Engineer: The target is an Rrf2 family protein from Chloracidobacterium.

Target sequence: MRITAQEEYGLRCLIQLARQPEGQGLTLKQIGEREGISTANAGKILWLLSNAGIVKSARGIKGGYMLARPADQITVSEVISVFEHADLEEHCKNFSGIQEVCVHNTDCGIRPVLQILNETVKQVLSRITLAQLVHHECEVSERLFQIQRPARSSAAMSV

Starting minibinder: VRHGEGLSESERRRERRLLMRVFERIAPRRVEREVDRLERDKLERVRGADGEEVEEAKDEYDDQVEERYLRIGESTDAFEALLQ

Predicted structure:
Amino acid sequence: MRITAQEEYGLRCLIQLARQPEGQGLTLKQIGEREGISTANAGKILWLLSNAGIVKSARGIKGGYMLARPADQITVSEVISVFEHADLEEHCKNFSGIQEVCVHNTDCGIRPVLQILNETVKQVLSRITLAQLVHHECEVSERLFQIQRPARSSAAMSV
Amino acid sequence: VRHGEGLSESERRRERRLLMRVFERIAPRRVEREVDRLERDKLERVRGADGEEVEEAKDEYDDQVEERYLRIGESTDAFEALLQ
């Protein structure tokens, strides 16, 4: 699995917000307690999500953090993108060896494979919404298997 | 003289995006430094404290952290609006 800690806890924090009654937010302390992370860690995660327009914050008794859009309009792909640091350009910088620039920078046979992998993952995750994740695990799994399976071919129709 | 007044609409949009990008790189580091200081202050307060004093220090720390993140969120929104 290649999901980072911020991606994991980003989704977990959002699921907590999605379960709240309409118009009710959660404080960073409440989010941290529910997810087993520090208030400071929750703060950093929620601030990044707020900058991306996924959550919003307000002061006051009913304040805290809440979703900025309906949960069925927030995709897993866009949440992961908030925290994703390793695009292909950054990946190549990490594998330049002893050089400032990878010796294969202008002609690399591996780069297209990584591009296809990244795009395929983004396409799958763009079809999964936050709303689909706020169910029991077995129900979530059943829904997600339907998304990942290839469409049944028309040849499965007899004759 | 173009200096100081000759920015086109597209040049102004590019400048706003660049300034926003710089702000987003710097602001987390400032907040993280403040949170680290608050954590050190909390640790000093809880040295030798009883359980009730420890709970009060933790609650105050959490409130202060929340305040810092609310403040930077508001500042981020204000900065973005100013650049519009």

Analyst: Every structure and binding outcome here is predicted, not measured.

Engineer: The first candidate is Val65Ser/Glu66Gly/Glu74Leu, in the binder's second helix. Val65 touches target Thr39, Glu66 meets target Thr27 and hydrogen-bonds to Leu28's backbone, and Glu74 salt-bridges target Arg59. Any predicted binding penalty?

Analyst: Yes, a large one, and no reliable pose emerges. Lost polar contacts and a helix-loosening glycine could both contribute. The starting design remains the parent.

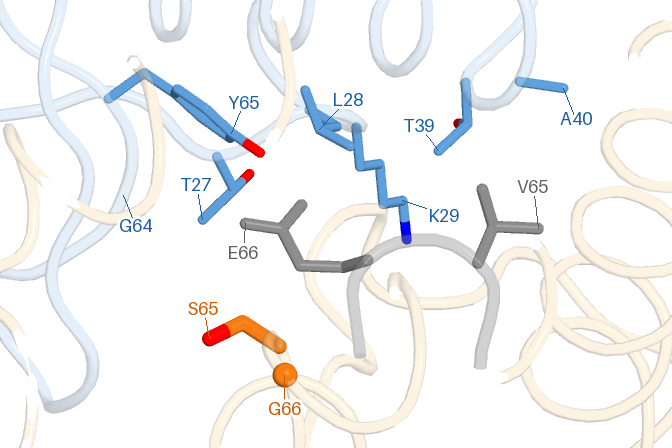
Glu66Gly and Val65Ser overlaid on the parent's pose near target Thr27, Leu28 and Thr39, with old side chains gray, new ones orange and target residues blue. Dashes in these pictures mark polar contacts in a single prediction; the text goes by what most predictions agree on, which may be fewer bonds.

Engineer: Binder Tyr69 lies against target Leu28, Gly43, Lys44 and Trp47. How does Tyr69Phe change predicted affinity?

Analyst: It probably lowers it. The binder's placement becomes uncertain, so contacts cannot explain why removing the hydroxyl matters.

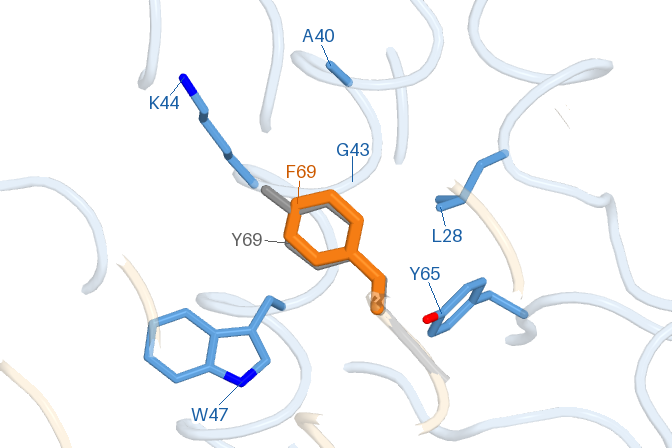
Tyr69Phe beside target Leu28, Gly43, Lys44 and Trp47.

Engineer: Binder Leu70 rests on target Arg59. Will the target be bound less tightly after Leu70Phe?

Analyst: No, about equally tightly in the prediction. The ring also reaches target Ser57 and Ala58, without evident benefit, so leucine stays.

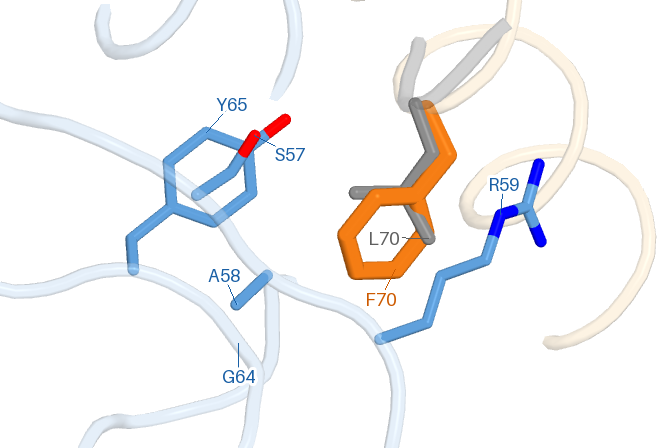
Leu70Phe beside target Ser57, Ala58 and Arg59.

Engineer: Pro28, in the binder's first helix, touches target Trp47, as does binder Tyr69, while Gly73 only grazes it. Any penalty from Pro28Phe/Tyr69Phe/Gly73His?

Analyst: None; a large predicted gain makes this the parent. Phe28 meets target Lys44 and Trp47, and Phe69 keeps the tyrosine's partners. His73 touches target Trp47 and Ser57 and hydrogen-bonds to Tyr65. Binder Thr76 also reaches Trp47, although Glu67, Leu70 and Glu74 release target Arg59. Surrounding the tryptophan with rings plausibly helps, but no single substitution can take the credit.

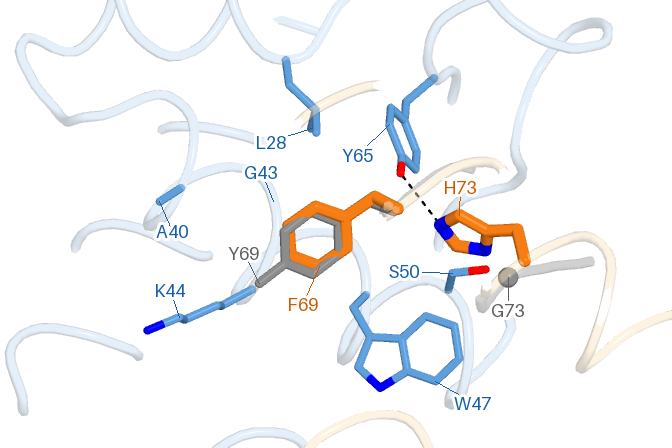
Tyr69Phe and Gly73His near target Leu28, Trp47 and Tyr65.

Engineer: Binder Glu9 has no lasting contact, while Ile72 and His73 adjoin target Trp47. How does Glu9Ala/Ile72Leu/His73Gly change affinity?

Analyst: Predicted affinity falls sharply. Leu72 still touches Trp47, but Gly73 hardly does, and the hydrogen bond to target Tyr65 disappears. Binder Glu24, Ala27 and Glu66 also shed contacts. Losing histidine is the likeliest cause, though it isn't isolated.

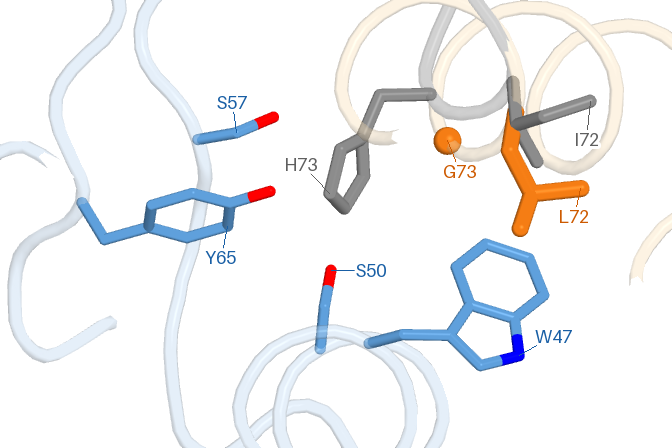
His73Gly and Ile72Leu near target Trp47, Ser57 and Tyr65.

Engineer: Binder Glu24 touches target Trp47 and Asn51, and Leu70 now touches target Ile61. Will binding be less tight after Glu24Trp/Leu70Thr?

Analyst: Yes, it is modelled as weaker. Trp24 adds target Ser50 and a hydrogen bond to Asn51, but Thr70 has no stable partner and binder Thr76 leaves Trp47. Those losses may outweigh the additions.

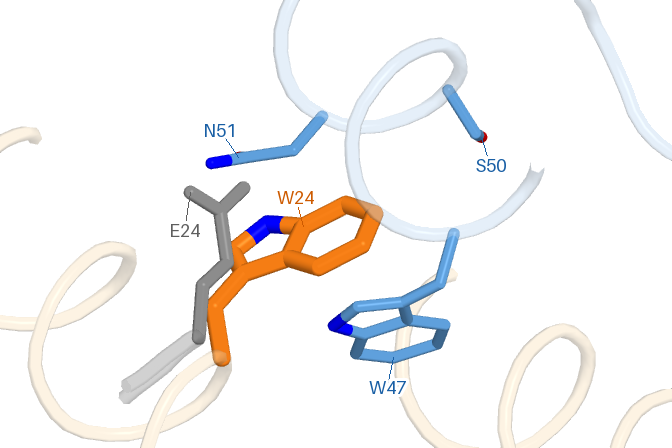
Glu24Trp beside target Trp47, Ser50 and Asn51.

Engineer: Binder Phe28 and Phe69 both lean on target Lys44 and Trp47. Any penalty from Phe28Tyr/Phe69Ile?

Analyst: Yes, a heavy predicted penalty, with no dependable pose. Branched isoleucine may fit poorly where a flat ring covered target Gly43, or the added hydroxyl at binder position 28 may interfere.

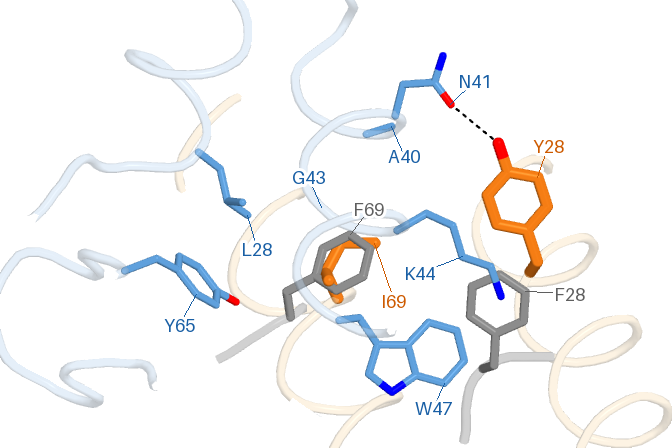
Phe69Ile and Phe28Tyr near target Gly43, Lys44 and Trp47.

Engineer: How does Leu70Phe change affinity in this parent, where the leucine touches target Ile61?

Analyst: It is predicted to raise it, and this becomes the parent. Phe70 spreads across target Ser57, Ala58 and Arg59, and binder Glu67 and Glu74 regain their salt bridges to Arg59. The same substitution was neutral earlier, so its value apparently depends on the surrounding interface.

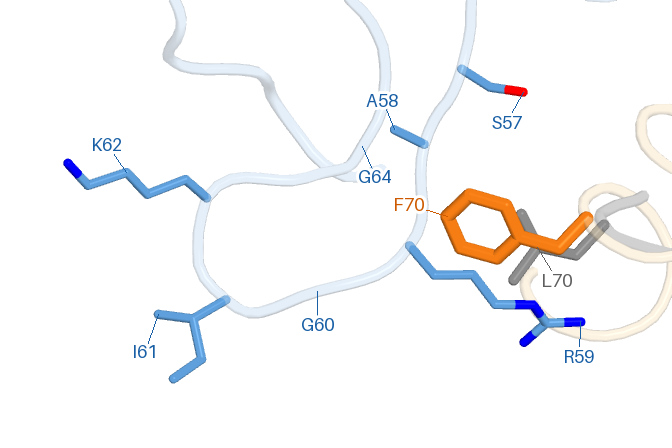
Leu70Phe near target Ser57, Ala58, Arg59 and Ile61.

Engineer: Binder Asp62 touches target Lys29 and hydrogen-bonds to Thr39, Glu67 pairs with target Arg59, and Thr76 meets target Trp47. Will binding be less tight after Asp62Trp/Glu67Trp/Thr76Leu?

Analyst: Yes, far less by prediction, and no convincing complex forms. Bulky tryptophans probably suit these positively charged neighbours less than the acids do.

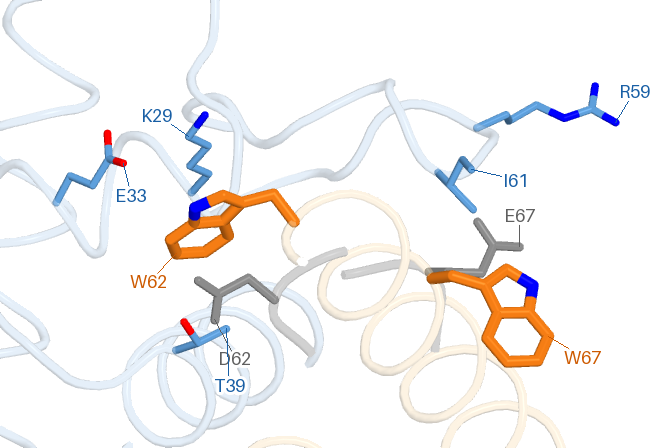
Asp62Trp and Glu67Trp near target Lys29, Thr39 and Arg59.

Engineer: Binder Asp62, Glu66 and His73 hydrogen-bond to target Thr39, Leu28 and Tyr65, respectively. Any penalty from Asp62Tyr/Glu66Ile/His73Thr?

Analyst: Yes, a severe computed one, leaving the pose unresolved. Disturbing these hydrogen bonds together may remove what positions the helix.

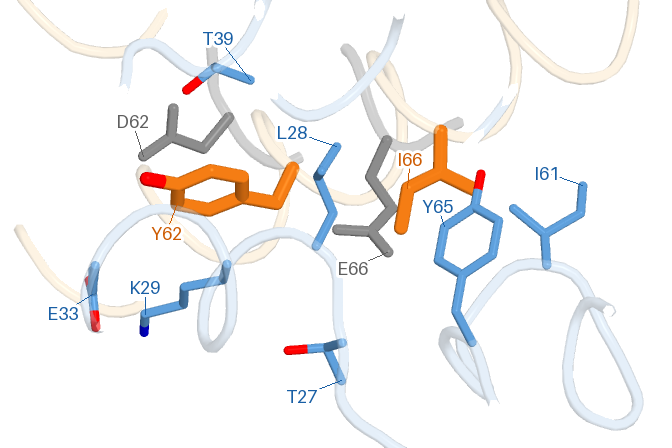
Glu66Ile and Asp62Tyr near target Leu28, Lys29 and Thr39.

Engineer: Binder Arg13 has no consistent target contact, and Thr76 sits against target Trp47. How does Arg13Glu/Thr76Lys change affinity?

Analyst: Predicted affinity rises, and both substitutions carry forward. Glu13 stays unengaged. Lys76 keeps the Trp47 contact and hydrogen-bonds to target Ser50, including its backbone, and Asn51. Its long chain seems suited to lying along the ring while delivering an amine beyond it, though Glu13 could contribute indirectly.

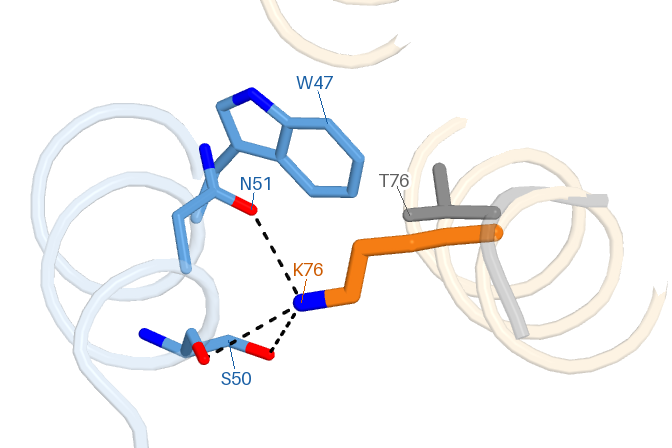
Thr76Lys beside target Trp47, Ser50 and Asn51.

Engineer: Binder Val35 brushes target Ala40, while Asp62 and Glu66 still bond to target Thr39 and Leu28. Will the target be held less tightly after Val35Ala/Asp62Asn/Glu66Pro?

Analyst: Yes, much weaker binding is expected, with no trustworthy pose. Proline probably distorts the helix besides removing a hydrogen bond, and asparagine removes a negative charge near target Lys29.

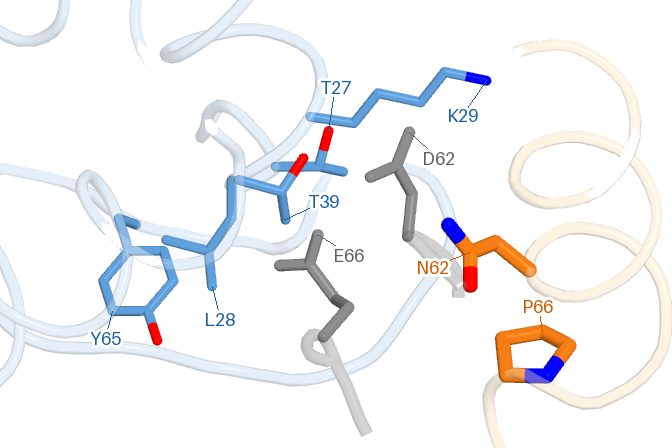
Glu66Pro and Asp62Asn overlaid on the parent's pose near target Leu28, Lys29 and Thr39.

Engineer: Leu7, in a binder loop, makes no sustained target contact. Any penalty from Leu7Phe?

Analyst: None predicted, and no bonus either. Phenylalanine likewise finds no partner, which probably explains it. The parent stands.

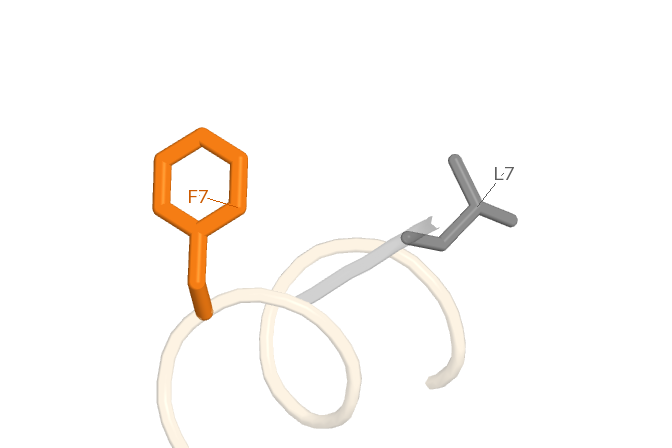
Leu7Phe with the parent overlaid on the candidate's pose and no target residue near enough to draw.

Engineer: Binder Glu66 bonds to target Leu28's backbone, Phe70 covers target Ser57 through Arg59 plus Gly64, and Glu74 lies against and pairs with Arg59. How does Glu66Tyr/Phe70Met/Glu74Asp change affinity?

Analyst: Computed affinity drops. Tyr66 keeps its neighbours but lacks the hydrogen bond, Met70 trades target Ala58 and Gly64 for Tyr65, and the shorter Asp74 retains only the salt bridge. Binder Ala27 also leaves target Trp47, and Lys76 loses a bond to target Ser50. These losses may add up.

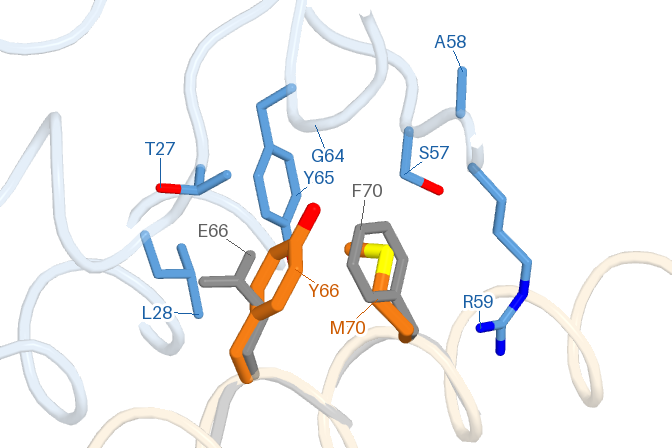
Glu66Tyr and Phe70Met near target Thr27, Leu28, Ser57 and Arg59.

Engineer: Binder Lys76 engages target Trp47, Ser50 and Asn51. Will binding be less tight after Lys76Gln?

Analyst: Yes, the prediction is weaker. Glutamine keeps Trp47 and the bond to Asn51 but loses Ser50, suggesting that lysine's reach or charged amine matters.

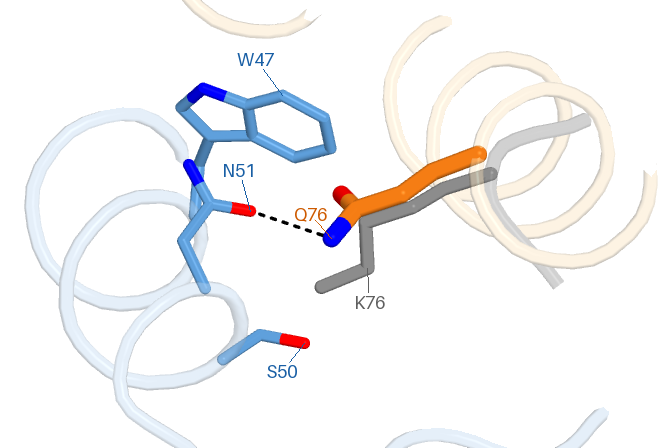
Lys76Gln beside target Trp47, Ser50 and Asn51.

Engineer: Which design is best overall?

Analyst: The one carrying Arg13Glu/Pro28Phe/Tyr69Phe/Leu70Phe/Gly73His/Thr76Lys. It is predicted to bind far better than the start, with a confidently modelled interface.

Its sequence: VRHGEGLSESERERERRLLMRVFERIAFRRVEREVDRLERDKLERVRGADGEEVEEAKDEYDDQVEERFFRIHESKDAFEALLQ

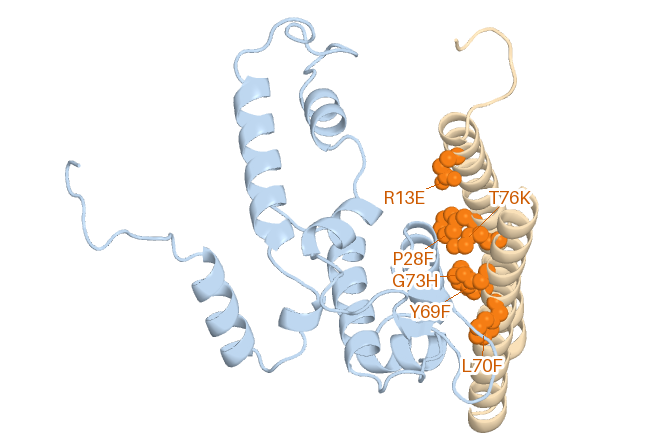
The final complex, with the target pale blue, the binder pale orange and side chains that differ from the start as orange spheres.

Engineer: What does this target want from a binder?

Analyst: The predictions favor enclosing target Trp47, with rings at binder positions 28, 69 and 73, supported by Glu24, Ala27 and Ile72. His73 also offers target Tyr65 a hydrogen bond. Lysine at binder position 76 extends that patch to target Ser50 and Asn51, and phenylalanine at 70 covers target Ser57 through Arg59. Context matters: alone in the starting design, Phe69 is unfavorable and Phe70 neutral.

Around this core, they favor keeping the binder's acids: Asp62 by target Lys29 and Thr39, Glu66 at target Leu28's backbone, and Glu67 and Glu74 by target Arg59, although these change only in combinations. Binder Glu32 and Asp59 pair with target Lys44 and Lys29 but are untested.

The predictions argue against glycine or proline in the second helix's contact face, bulky replacements for the acids, and combinations that remove the ring at binder position 69 or 73.